# A nanobody against an eL8/eL30/eS12/Gadd45 domain protein

The surface covered by this nanobody (VHH) comprised a helix, the loops on either side of it and a stretch near the target's N terminus. The target was the ribosomal protein eL8/eL30/eS12/Gadd45 domain-containing protein of Candidatus Woesearchaeota, possibly just one domain of it. All structures and binding effects here were computed, not measured in a laboratory.

Target sequence: MKKAGAKGIKAEKIKEYLDQRRLVIGTDRTISSLKRGRLEAVFITTNTPERVIKDIRHYAGISNAKVVPLKIPNEEFGIVCKKQYPISVAGVVKA

Starting nanobody: QVQLQESGGGLVQAGGSLRLSCAASGSTSSIDMMGWYRQAPGKEREFVAGINSDGITDYADSVKGRFTISRDNDTVYLQMNSLKPEDTAVYYCAALQFLSGDLLDFNRYWGQGTQVTVSS

Residues are numbered sequentially along each chain, not by an antibody scheme. Each trial changed the template, meaning the best design so far, and was compared with it.

## Trial 1: Gly101→His

Gly101→His in CDR3 lowered predicted affinity. The glycine had formed a backbone-to-backbone hydrogen bond with the target's Ala11, and the variant could not be placed reliably. Glycine permits backbone angles that other residues resist, which this close approach may have required.

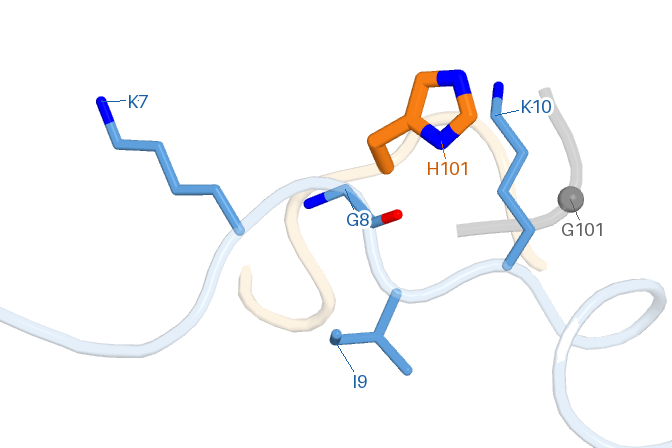
Gly101→His laid onto the template's pose near target Lys7, Gly8, Ile9 and Lys10, with the old side chain gray, the new one orange and target residues blue. Only one of the repeated predictions is pictured each time, with dashes for its possible hydrogen bonds; the description keeps to bonds found in a majority of the models.

## Trial 2: Asp54→Asn

Predicted affinity fell with Asp54→Asn in CDR2. The aspartate had made a salt bridge with the target's Lys82, whereas the variant's binding position was uncertain. Asparagine is similar in shape but neutral, so the charge probably mattered.

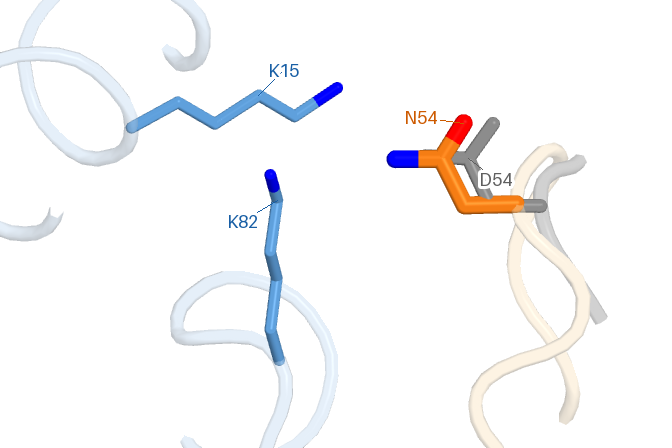
Asp54→Asn with target Lys15 and Lys82.

## Trial 3: Leu103→Val

Leu103→Val in CDR3 reduced predicted affinity. The leucine had nestled among the target's Ile9, Ala11, Ile14, Leu70 and Val80, with a backbone hydrogen bond to Ile9. No dependable complex emerged for valine, which may be too short to fill this hydrophobic pocket.

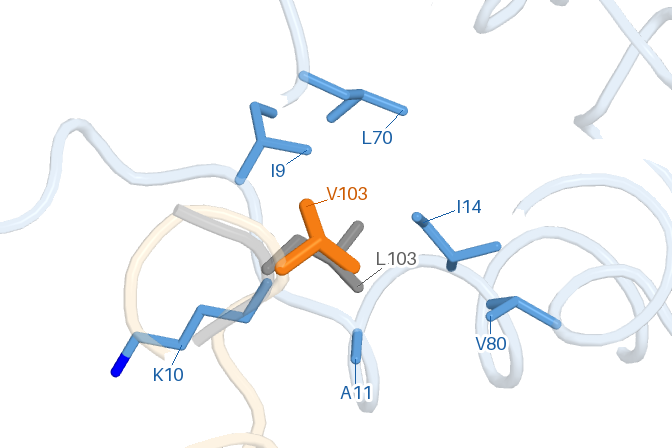
Leu103→Val with target Ile9, Lys10, Ala11, Ile14, Leu70 and Val80.

## Trial 4: Ile56→Leu

With Ile56→Leu in CDR2, predicted affinity dropped. Isoleucine had rested against the target's Lys82, and the variant's placement was unclear. The swap only moves a branch in the side chain, and the contacts did not explain its cost.

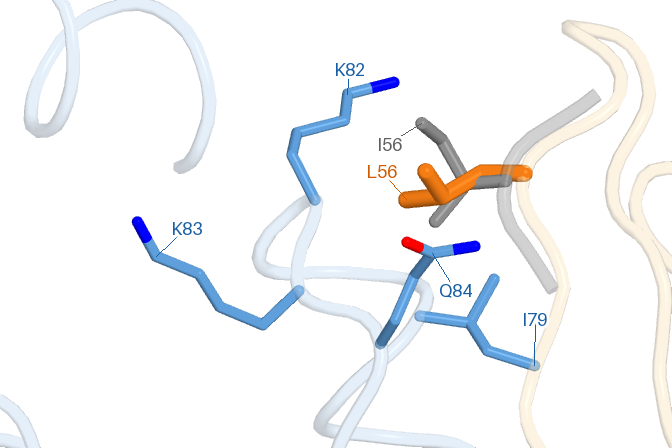
Ile56→Leu with target Ile79, Lys82, Lys83 and Gln84.

## Trial 5: Leu104→His

Leu104→His in CDR3 brought a fall in predicted affinity. Leucine had touched the target's Ala6 and Leu70, but the histidine variant had no well-defined fit. Its rigid ring may have been awkward between these stretches of the target.

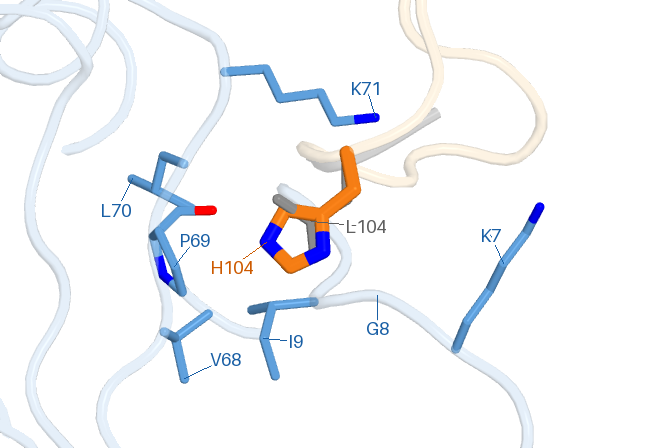
Leu104→His with target Lys7, Gly8, Ile9, Val68, Pro69, Leu70 and Lys71.

## Trial 6: Leu104→Asn

Predicted affinity rose sharply with Leu104→Asn, and this variant became the template. Where leucine had only made nonpolar contact, asparagine hydrogen-bonded to the target backbone at Ala6, Pro69 and Lys71 and lay against Gly8, Leu70 and Lys71. Its compact amide, both a donor and an acceptor, apparently suited the exposed backbone.

Nearby, the binder's Asp102 gained a contact with target Ile9 and a hydrogen bond to its backbone. The binder's Leu103 exchanged its contact with target Ile14 for one with Phe77.

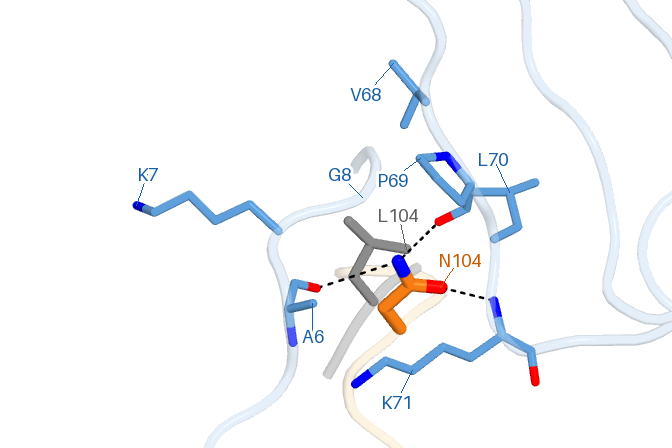
Leu104→Asn with target Ala6, Lys7, Gly8, Val68, Pro69, Leu70 and Lys71.

## Trial 7: Asn104→Pro

Asn104→Pro sent predicted affinity down steeply. The variant could not be positioned with any certainty. Proline cannot reproduce asparagine's side-chain hydrogen bonds to the target backbone, and its ring may also have distorted CDR3.

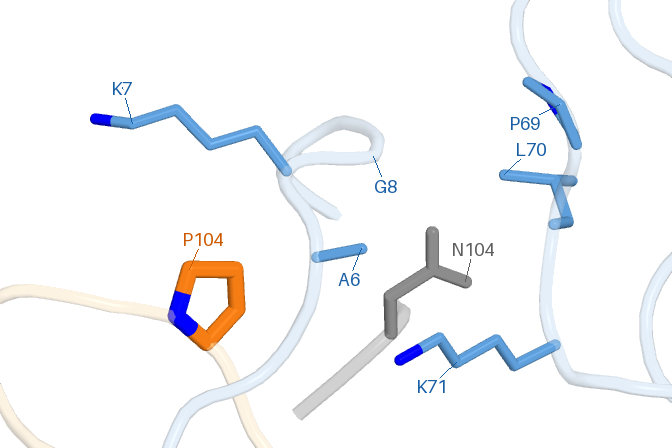
Asn104→Pro laid onto the template's pose near target Ala6, Lys7, Gly8, Pro69, Leu70 and Lys71.

## Trial 8: Arg108→Tyr

A large fall in predicted affinity followed Arg108→Tyr in CDR3. Arginine had formed a salt bridge with Glu76 on the target helix, and no reliable arrangement was found with tyrosine. The loss of that charge pair was a likely cause.

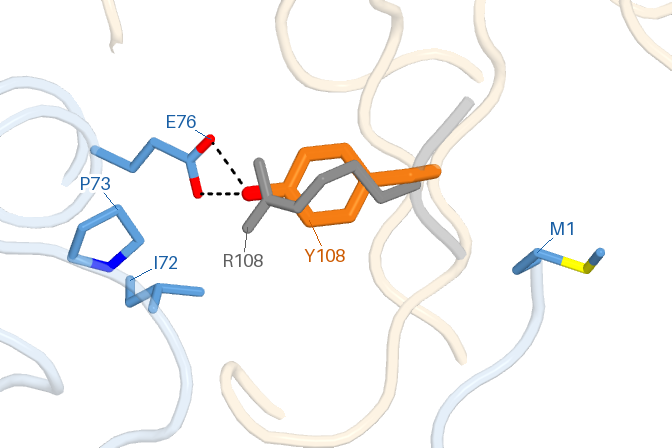
Arg108→Tyr with target Met1, Ile72, Pro73 and Glu76.

## Trial 9: Asn104→Met

Asn104→Met lowered predicted affinity. Methionine lay against the target's Pro69 and Leu70 but made none of asparagine's hydrogen bonds. The binder's Leu103 regained target Ile14 and lost Phe77, while its Asp102 no longer packed against Ile9. Nonpolar contact seemed a poor substitute for bonding to the backbone here.

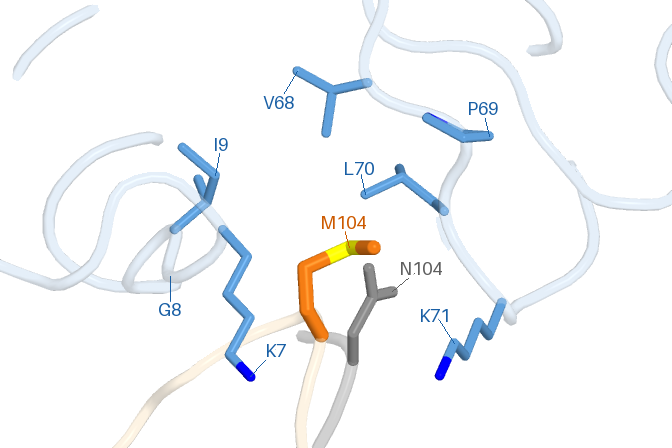
Asn104→Met with target Lys7, Gly8, Ile9, Val68, Pro69, Leu70 and Lys71.

## Trial 10: Asn104→Trp

Predicted affinity fell heavily with Asn104→Trp. The variant's binding position remained unresolved. The large indole probably could not fit where the small amide had met the target backbone at Ala6, Pro69 and Lys71.

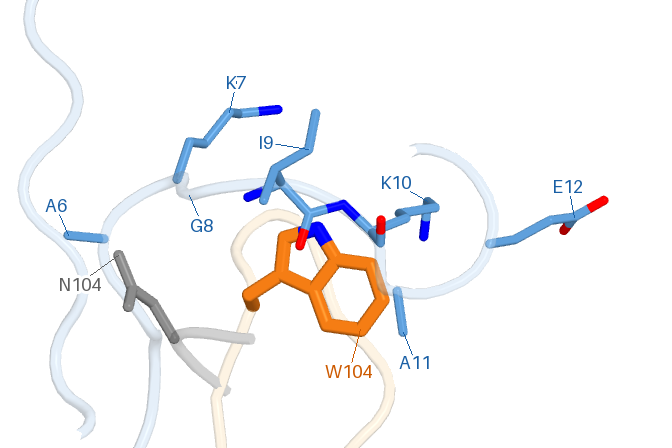
Asn104→Trp laid onto the template's pose near target Ala6, Lys7, Gly8, Ile9, Lys10, Ala11 and Glu12.

## Trial 11: Ser100→Trp

Ser100→Trp in CDR3 led to a drop in predicted affinity. Tryptophan kept serine's backbone hydrogen bond to the target's Lys10 but added no contacts. The binder's Asp102 lost its hydrogen bonds to the backbone of target Gly8 and Ile9, along with its packing against Ile9. The extra bulk may have nudged the loop out of position.

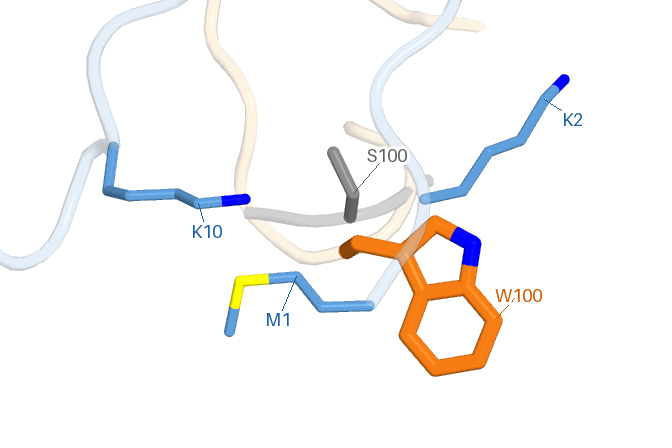
Ser100→Trp with target Met1, Lys2 and Lys10.

## Trial 12: Arg108→His

With Arg108→His, predicted affinity fell markedly, and the complex could not be modelled with confidence. Histidine is shorter than arginine and mostly uncharged at neutral pH. Like tyrosine, it probably could not replace the salt bridge to the target's Glu76.

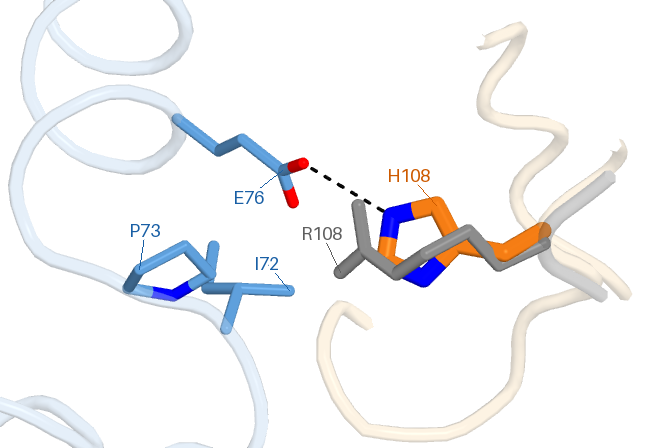
Arg108→His with target Ile72, Pro73 and Glu76.

## Trial 13: Phe106→Asp

Phe106→Asp in CDR3 cut predicted affinity sharply. The phenyl ring had covered the target's Lys71 and Ile72, and the variant had no trustworthy placement. Although aspartate can pair with lysine, this spot seemed to favor a broad nonpolar surface.

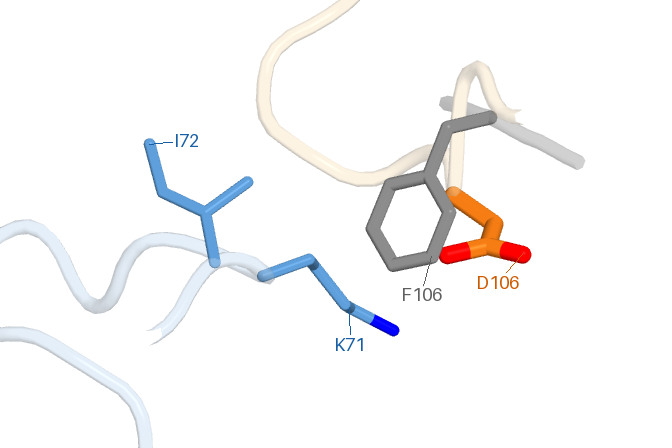
Phe106→Asp with target Lys71 and Ile72.

## Trial 14: Met33→Ile

Met33→Ile in CDR1 raised predicted affinity and was carried into the template alongside Asn104. Both side chains lay against the target's Glu76 and Ile79, so the contacts did not account for the gain. The stiffer, branched isoleucine may have fitted the helix more snugly.

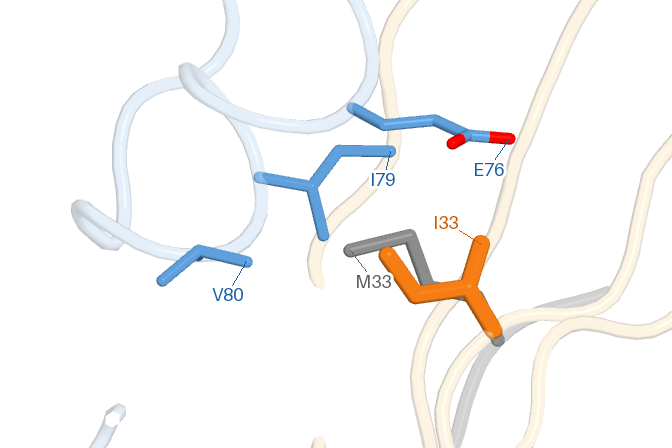
Met33→Ile with target Glu76, Ile79 and Val80.

## Trial 15: Asn52→Gln

Predicted affinity dropped steeply with Asn52→Gln in CDR2. Glutamine touched the target's Ile79 just as asparagine had, leaving the loss unexplained by contacts. Its extra methylene may have crowded the site or disturbed the loop.

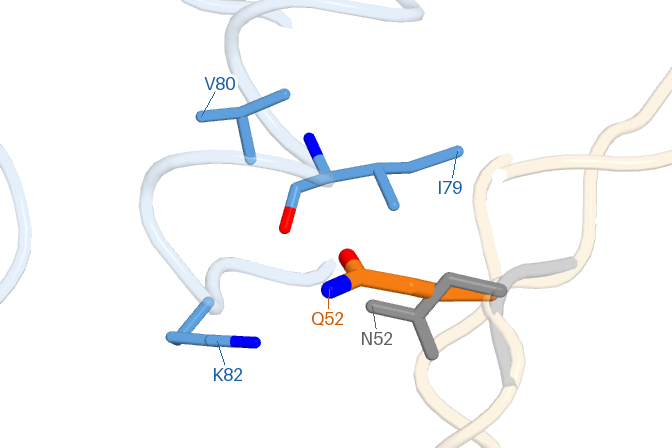
Asn52→Gln with target Ile79, Val80 and Lys82.

## Trial 16: Asp58→Leu

Asp58→Leu in CDR2 produced a large rise in predicted affinity and was kept. In the template, aspartate had touched the target's Ile79 and Tyr85. Leucine retained these and also reached Glu75, Gln84 and Pro86. The binder's Thr57 gained a backbone hydrogen bond to target Gln84, and its Leu103 picked up Ile72. Leucine probably suited this largely nonpolar patch better, and it also removed a negative charge near the target's Glu75.

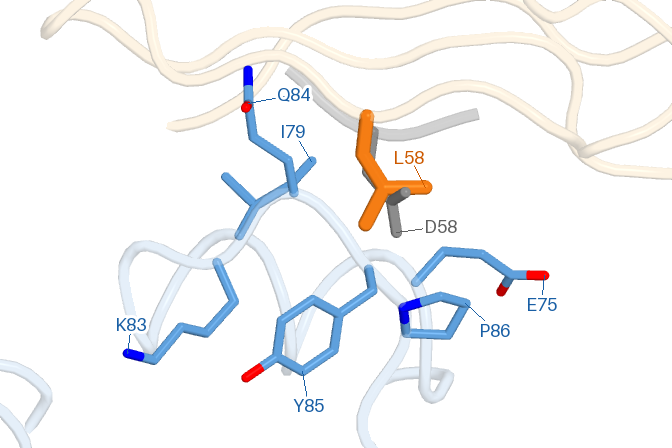
Asp58→Leu with target Glu75, Ile79, Lys83, Gln84, Tyr85 and Pro86.

## The resulting design

The best design carried Met33→Ile/Asp58→Leu/Leu104→Asn. Its predicted affinity was far above that of the starting nanobody, and its interface was modelled with confidence.

Final sequence: QVQLQESGGGLVQAGGSLRLSCAASGSTSSIDIMGWYRQAPGKEREFVAGINSDGITLYADSVKGRFTISRDNDTVYLQMNSLKPEDTAVYYCAALQFLSGDLNDFNRYWGQGTQVTVSS

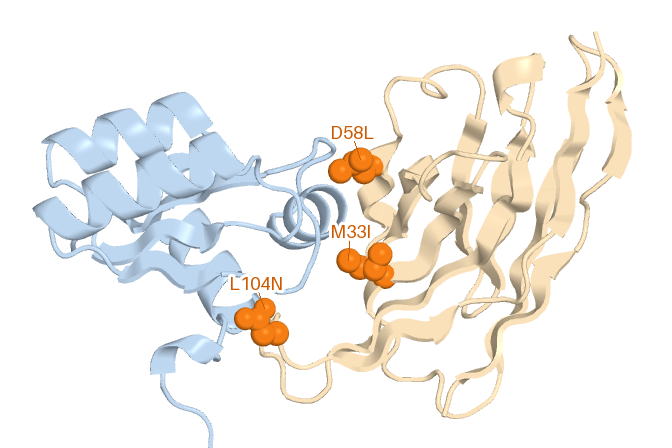
The whole final complex, with the target pale blue, the binder pale orange and the side chains that differ from the start as orange spheres.

## What the target wants from a binder

In CDR3, the predictions favored a loop that closely followed the target backbone from Gly8 to Ala11, with serine at binder position 100, glycine at 101 and Leu103 in the hydrophobic pocket. Position 104 did best with asparagine, whose small amide still bonded to the backbone of target Pro69 and Lys71 in the final model. Position 106 preferred phenylalanine to aspartate over target Lys71 and Ile72.

Around the target helix, the predictions favored branched hydrophobic side chains at binder positions 33 (isoleucine), 56 (isoleucine) and 58 (leucine), and the short asparagine at 52. All of these touched target Ile79. Charge was favored where it had a partner, with binder Asp54 facing target Lys82 and binder Arg108 facing target Glu76. The binder's Tyr37, Phe47, Thr57, Phe98 and Asp102 also contacted the target but were never varied.

The predictions argued against neutralizing either salt bridge, adding bulky rings at binder positions 100, 101 or 104, placing proline or a nonpolar chain at 104, or putting aspartate at 58 or 106. Even conservative swaps at 52, 56 and 103 lowered predicted affinity, suggesting that exact shape mattered there.